User: Which surface of the target does this minibinder cover? The target is D-glycero-beta-D-manno-heptose 1-phosphate adenylyltransferase from Flavobacteriales.

Target sequence: MSNAKIISLSQAEMDAEHWKSNGKTVVFTNGVFDIMHKGHCQYLKEASKMGDRLIIGLNSDASVKRLGKGDKRPINDQDARAFVLSCLYFIDAIVVFDQDTPLEIIQVIKPNILVKGGDYYESETDKSSDKYIVGSDIVKEEGGKVRTIDLVEGYSTTSIIEKMKNG

Starting binder: SEEELEELYLELMALFLQLVQQTFENKNFDEEEREKFEEFVEELALKMNKLFEAFKKLEKEKNQ

In silico complex, binder last:
Amino acid sequence: MSNAKIISLSQAEMDAEHWKSNGKTVVFTNGVFDIMHKGHCQYLKEASKMGDRLIIGLNSDASVKRLGKGDKRPINDQDARAFVLSCLYFIDAIVVFDQDTPLEIIQVIKPNILVKGGDYYESETDKSSDKYIVGSDIVKEEGGKVRTIDLVEGYSTTSIIEKMKNG
Amino acid sequence: SEEELEELYLELMALFLQLVQQTFENKNFDEEEREKFEEFVEELALKMNKLFEAFKKLEKEKNQ
């Protein structure tokens, strides 16, 4: 039986339009979400609180391999990563994307709120900056908002995660 | 409190999902086996979500 939360981009477009037409705030975030831990769950729960519906853009296996995350590739295949995310009650839809960035999926969904981790600047407009949030200018032009969530609640947890990411 | 319940839920779900991920990593599923495993996990996740909602409701009633 297929998972009702794991949907095509065209279905996500229709669902997002339906939700918005009914006054719901659609939140979007993206990621690889390869090895889930409490930090990911907290991030996603906080993102969900910013609106009424949470859509996740999930990198395909091919997309992850092109990102050059090392020889670990994705440890879990995209179907497993999507399935694990679908178990969280506060996630409403998961869309797998093959592109190197979530730009196309953001253009199609047109979320009310685009969310990223705290390493980015909500107001950054220089697309060449490593603080730039892909799709932020498009979301703002369409009347939406861009938000960040701090990855740090405690000093040691954040230092470990960021060192691993920058390693 | 509701915040404490939410933290406990996220901790339990994170641990549960880590076990699910380890199973995907360590088992060579055929399609039928994988489908059955996913159905089991979905059912368990649903029950955990329902239990959490029940505790949230009881917590709200205590604060009234």

Advisor: It covers a largely hydrophobic patch formed by target M36, A80, F83, V84 and C87 through F90, bordered by the lysines K38, K45 and K49. The 64-residue binder lays its first helix across this patch, while its second runs past target F83, C87 and Y89. All structures and binding changes here are computed from modelled interfaces, not measured.

User: Each step mutates the best design so far, the parent. What happens with L17→N and E53→P?

Advisor: Predicted affinity decreases sharply. In the parent, binder L17 in helix 1 rests against target V84, C87 and L88, while binder E53 in helix 2 only grazes target Y89. The variant cannot be placed reliably. Burying a polar amide and putting proline in a helix are both plausible causes.

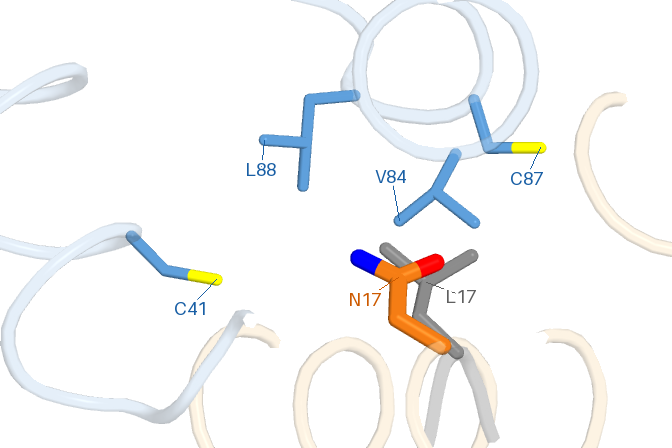
L17→N is shown near target C41, V84, C87 and L88, with the old side chain gray, the new one orange and target residues blue. Here and below, any dashes link polar atoms that lie close in one sampled model; the discussion ignores those that don't recur across predictions.

User: What about Q21→L?

Advisor: This is expected to be a stronger binder, and it becomes the parent. Binder Q21, in helix 1, hydrogen-bonds to the backbone of target D34 and M36. Leucine gives up those bonds, keeps the packing against target I35, M36 and V84, and adds N76 and A80. This mostly nonpolar site seems to reward hydrophobic burial more than the hydrogen bonds.

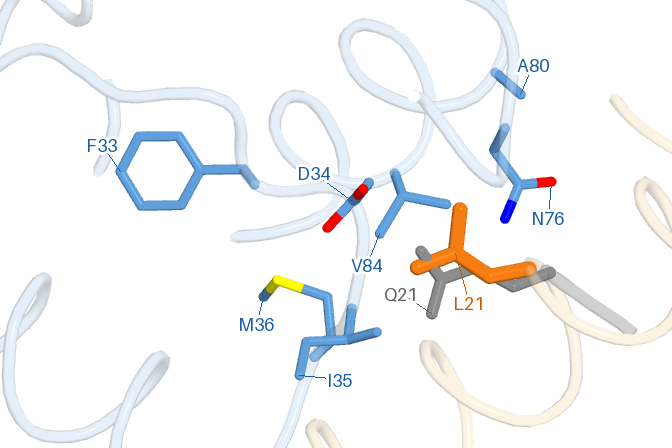
Q21→L is shown among target D34, I35, M36, N76, A80 and V84.

User: And F24→Y with V41→A?

Advisor: The pair is predicted to be harmful. Binder position 24 still meets target A80 and F83, and binder position 41 still reaches F83 from helix 2. The contacts do not explain the loss.

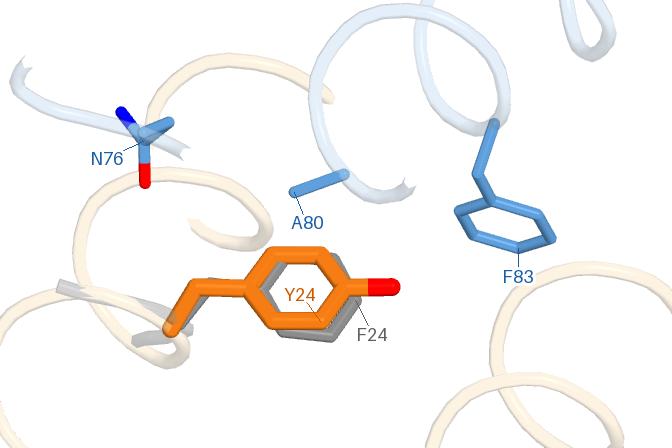
F24→Y appears beside target N76, A80 and F83.

User: What does E25→D do?

Advisor: It is predicted to be harmless, with no gain, so the parent stays. Binder E25 leans on target I75, whereas the shorter aspartate only brushes I75 and N76. That loop contact probably contributes little.

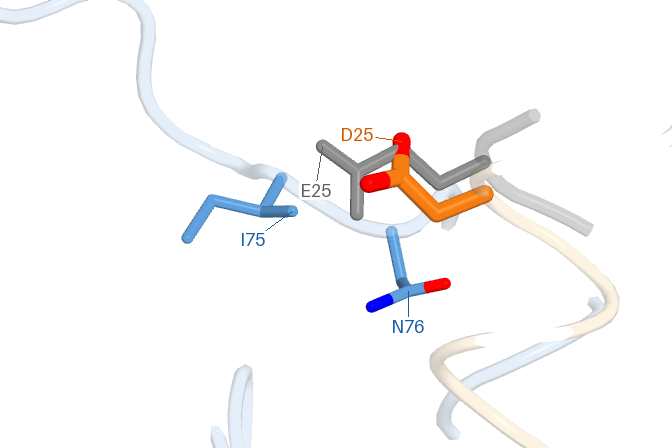
E25→D is drawn with target I75 and N76.

User: How do E6→V and M13→R fare?

Advisor: They are predicted to be severely damaging. In the parent, binder E6 forms a salt bridge with target K49, and binder M13 sits against target L88. No dependable arrangement emerges for the variant. Removing an acid beside lysines could be responsible, as could bringing a charge onto a hydrophobic surface.

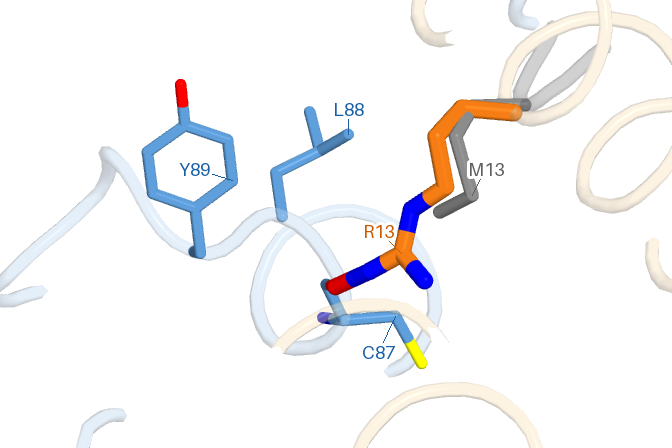
M13→R is shown with target C87, L88 and Y89.

User: Suppose the step is F24→Q and E42→L.

Advisor: Predicted affinity decreases. The ring of binder F24 covers target A80 and F83, but glutamine hardly reaches A80 and leaves F83. Binder position 42 touches target F83 with either side chain. Lost aromatic packing is the likelier cause, though this step does not isolate it.

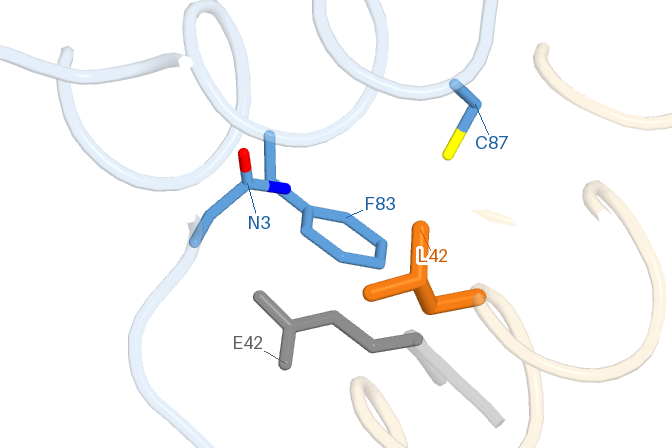
E42→L appears near target N3, F83 and C87.

User: What about A14→I, E38→L and E42→D together?

Advisor: The result is expected to be a much weaker binder. The parent's A14 fits against target H37, K38 and C41, while binder E38 and E42 flank target F83. A branched side chain may crowd the alanine's site, but without a trustworthy model of this complex that remains a guess.

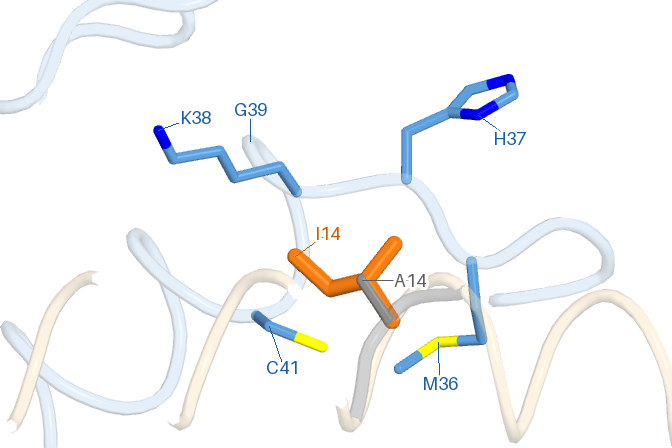
A14→I is overlaid on the earlier design's pose, beside target M36, H37, K38, G39 and C41.

User: And E25→K with F52→Y?

Advisor: These are predicted to be advantageous, and both carry forward. The partners stay the same: binder position 25 lies on target I75, and binder position 52 on target Y89. Elsewhere, binder V20 picks up target F83. Lysine might suit the nearby target acids D77 and D79, but no salt bridge appears, and neither mutation can be credited alone.

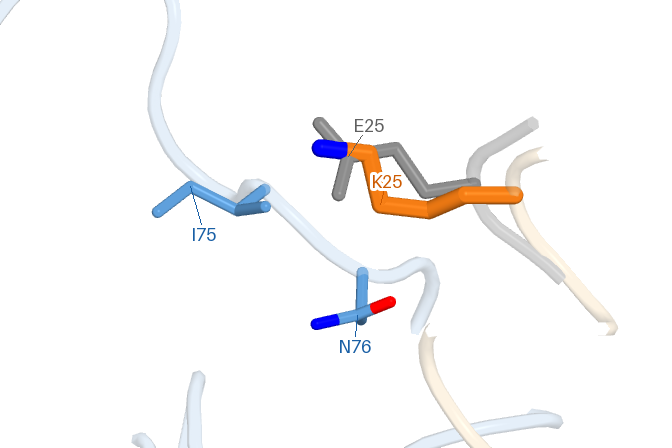
E25→K is shown next to target I75 and N76.

User: What comes of A14→L, F24→I and K25→V?

Advisor: This variant is expected to be a weaker binder. Leucine at binder position 14 adds target M36 and C41, but binder L10, a turn away, loses target C41 and Q42, which suggests the extra bulk displaces it. The new isoleucine also misses target F83, and the valine only skims target I75. New polar contacts elsewhere apparently do not compensate.

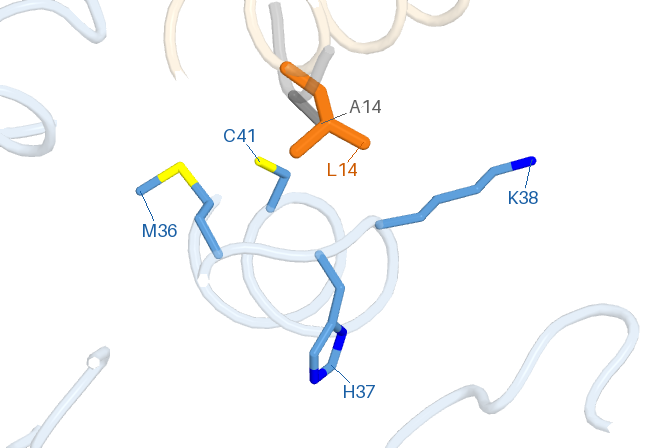
A14→L is drawn among target M36, H37, K38 and C41.

User: How about E6→R and A14→G?

Advisor: Predicted affinity decreases steeply. Arginine loses the salt bridge to target K49 and finds no lasting partner, perhaps repelled by the lysines. Glycine makes only faint contact where alanine sits against target H37 and K38, and it also tends to destabilize helices. Either mutation could matter.

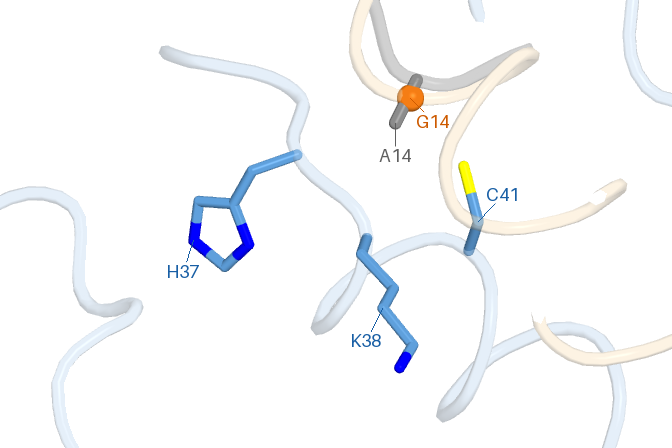
A14→G appears with target H37, K38 and C41.

User: What does L17→M do alone?

Advisor: It is predicted to be tolerated, with affinity about level, so the parent keeps leucine. Methionine retains target M36, V84 and L88 and trades C87 for L85, while binder F16 takes up target C87. A flexible hydrophobic chain of similar size seems to fill this site equally well.

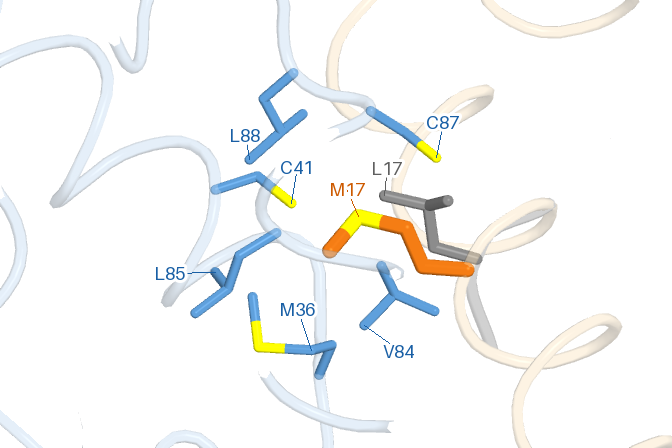
L17→M is shown among target M36, C41, V84, L85, C87 and L88.

User: And E6→Q with L17→H?

Advisor: Together they are predicted to be very harmful. Glutamine still lies along target K45 but lacks the charge to pair with K49. Histidine hydrogen-bonds to the backbone of target V84 and loses C87. That bond may not repay the cost of burying a polar ring between target M36 and L88.

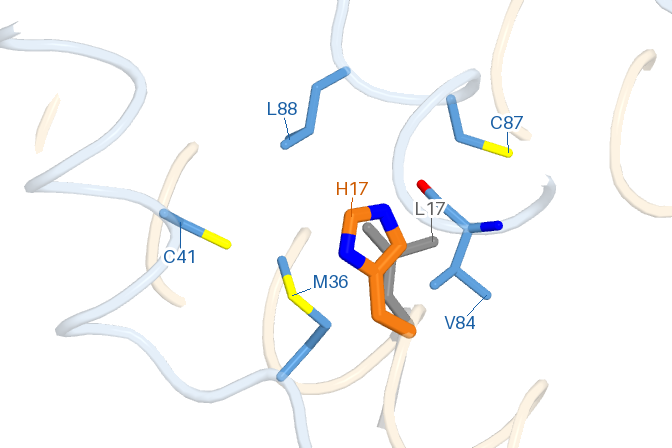
L17→H is drawn with target M36, C41, V84, C87 and L88.

User: What about V41→A and E53→L?

Advisor: Predicted affinity is essentially unchanged, and the parent stays. Alanine still touches target F83, and leucine gives binder position 53 a steady contact with target Y89. Both may be neutral, or they may cancel. This hints, without proof, that F24→Y is the costly half of the earlier pairing with V41→A.

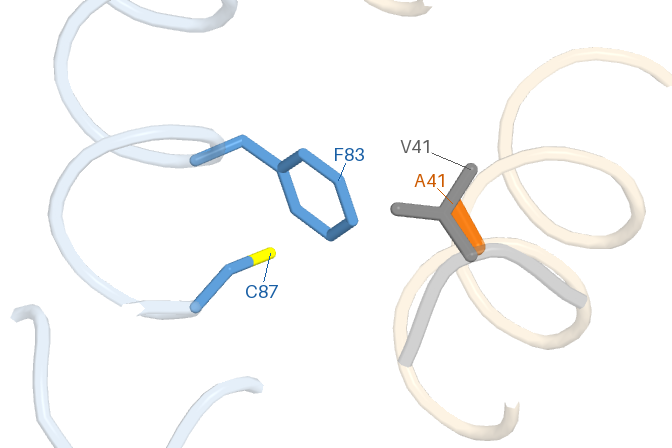
V41→A appears beside target F83 and C87.

User: How does L17→M fare alongside M48→I and K56→E?

Advisor: The set is predicted to be harmless but no improvement, so it is not kept. Methionine again occupies the hydrophobic site, this time reaching target C41 as well as L85. Binder positions 48 and 56 have no persistent target partner before or after, which fits the lack of effect.

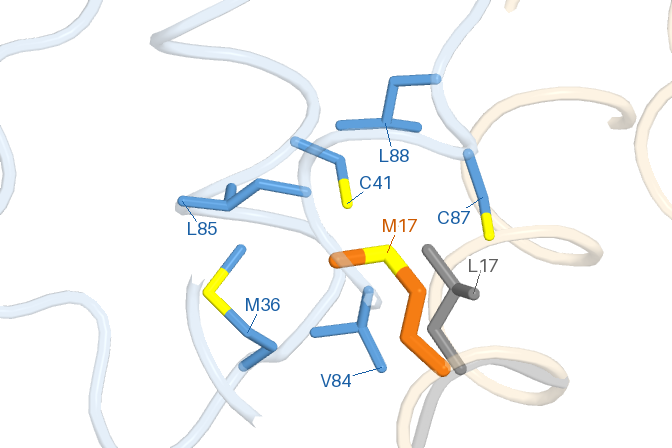
L17→M is pictured against target M36, C41, V84, L85, C87 and L88.

User: What happens with A14→W?

Advisor: It is predicted to be highly damaging. Tryptophan keeps target H37 and K38, adds C41 and hydrogen-bonds to the M36 backbone. However, binder L17 loses target M36, and binder L21 loses target I35. Those losses also occur in a neutral step, so they are not a full explanation. The likely problem is a large ring in a space suited to a methyl group.

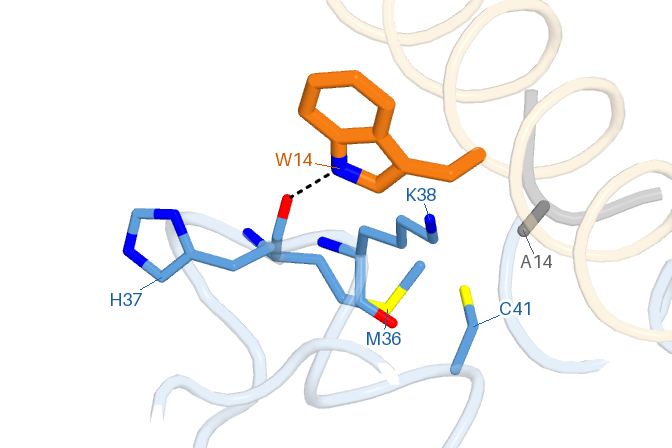
A14→W is shown beside target M36, H37, K38 and C41.

User: And Y9→H, L17→Y and Q18→E?

Advisor: This is expected to be a far weaker binder. Histidine keeps the contact with target Y89. The new tyrosine hydrogen-bonds to the backbone of target C87, but binder M13 loses target L88, possibly through crowding. Glutamate cannot donate a hydrogen bond as glutamine does, and the link to the target M36 backbone disappears. The blame cannot be divided among them.

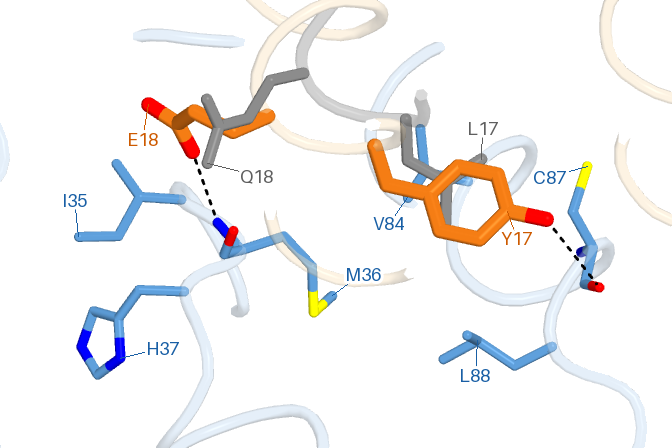
L17→Y and Q18→E appear with target I35, M36, H37, V84, C87 and L88.

User: What about E7→D, L19→A and E53→L?

Advisor: Predicted affinity increases, making this the new parent. Aspartate preserves the salt bridge to target K38 with less packing, and binder position 19 stays off the interface. Binder L53 settles against target Y89, while binder N49 gains a hydrogen bond to the target C87 backbone. These gains may outweigh binder K56 approaching the like-charged target K45. Yet both also appear in the neutral step with V41→A, so the source of the improvement is uncertain.

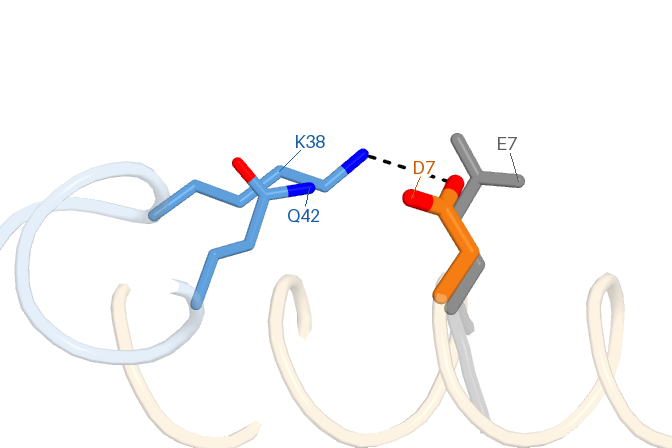
E7→D is drawn near target K38 and Q42.

User: How do M13→Y and A45→I turn out?

Advisor: Predicted affinity decreases greatly, so the parent stands. Tyrosine stays on target L88 but replaces methionine's packing on C87 with a backbone hydrogen bond. Isoleucine touches target C87 as alanine does, and binder N49 loses its bond to that residue. Larger side chains arriving from both helices may overfill this spot.

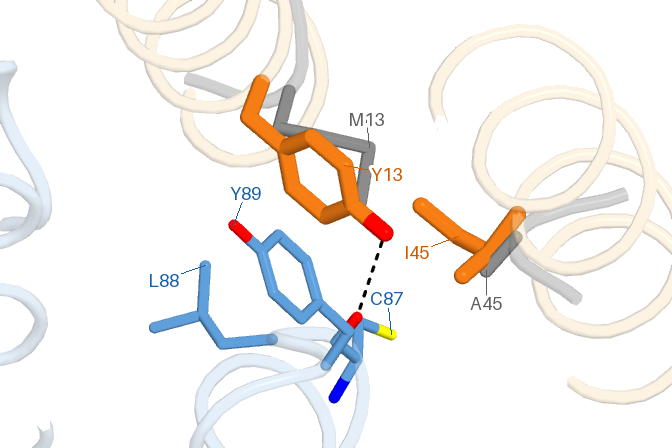
M13→Y and A45→I are shown around target C87, L88 and Y89.

User: Which design is best overall?

Advisor: It is the one carrying E7→D, L19→A, Q21→L, E25→K, F52→Y and E53→L. It is expected to be a much stronger binder than the start, and its interface is modelled with confidence.

Final sequence: SEEELEDLYLELMALFLQAVLQTFKNKNFDEEEREKFEEFVEELALKMNKLYLAFKKLEKEKNQ

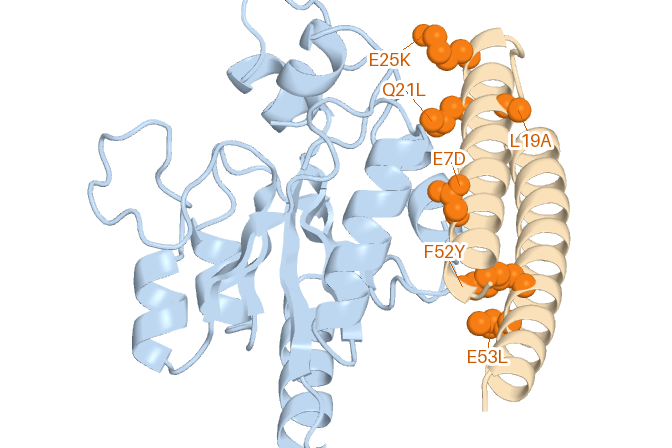
The whole final complex has the target in pale blue, the binder in pale orange and side chains that differ from the start as orange spheres.

User: What does this target want from a binder?

Advisor: The predictions favor a closely fitted hydrophobic stripe along helix 1, made of binder L10, M13, L17, V20, L21 and F24. The clearest evidence is for leucine over glutamine at binder position 21, facing target M36, A80 and V84. Binder position 17 accepts leucine or methionine, and position 14 does best as alanine. Phenylalanine at 24 and methionine at 13 look worth keeping, although their replacements all come with other mutations.

Around that stripe, the favored designs have acids at binder positions 6 and 7 facing target K49 and K38, and binder Q18 and N49 bonding to the target backbone. Binder Y9, Y52 and L53 gather around target Y89, and binder K25 rests on target I75, though the new residues among these are predicted to help only as parts of combinations.

The predictions argue against bulk at binder position 14, most clearly tryptophan. With less certainty, they also disfavor glycine there, polar or aromatic residues at 17, losing the acid at 6, and enlarging 13 and 45 together. An added hydrogen bond does not appear to make up for a side chain that fits poorly.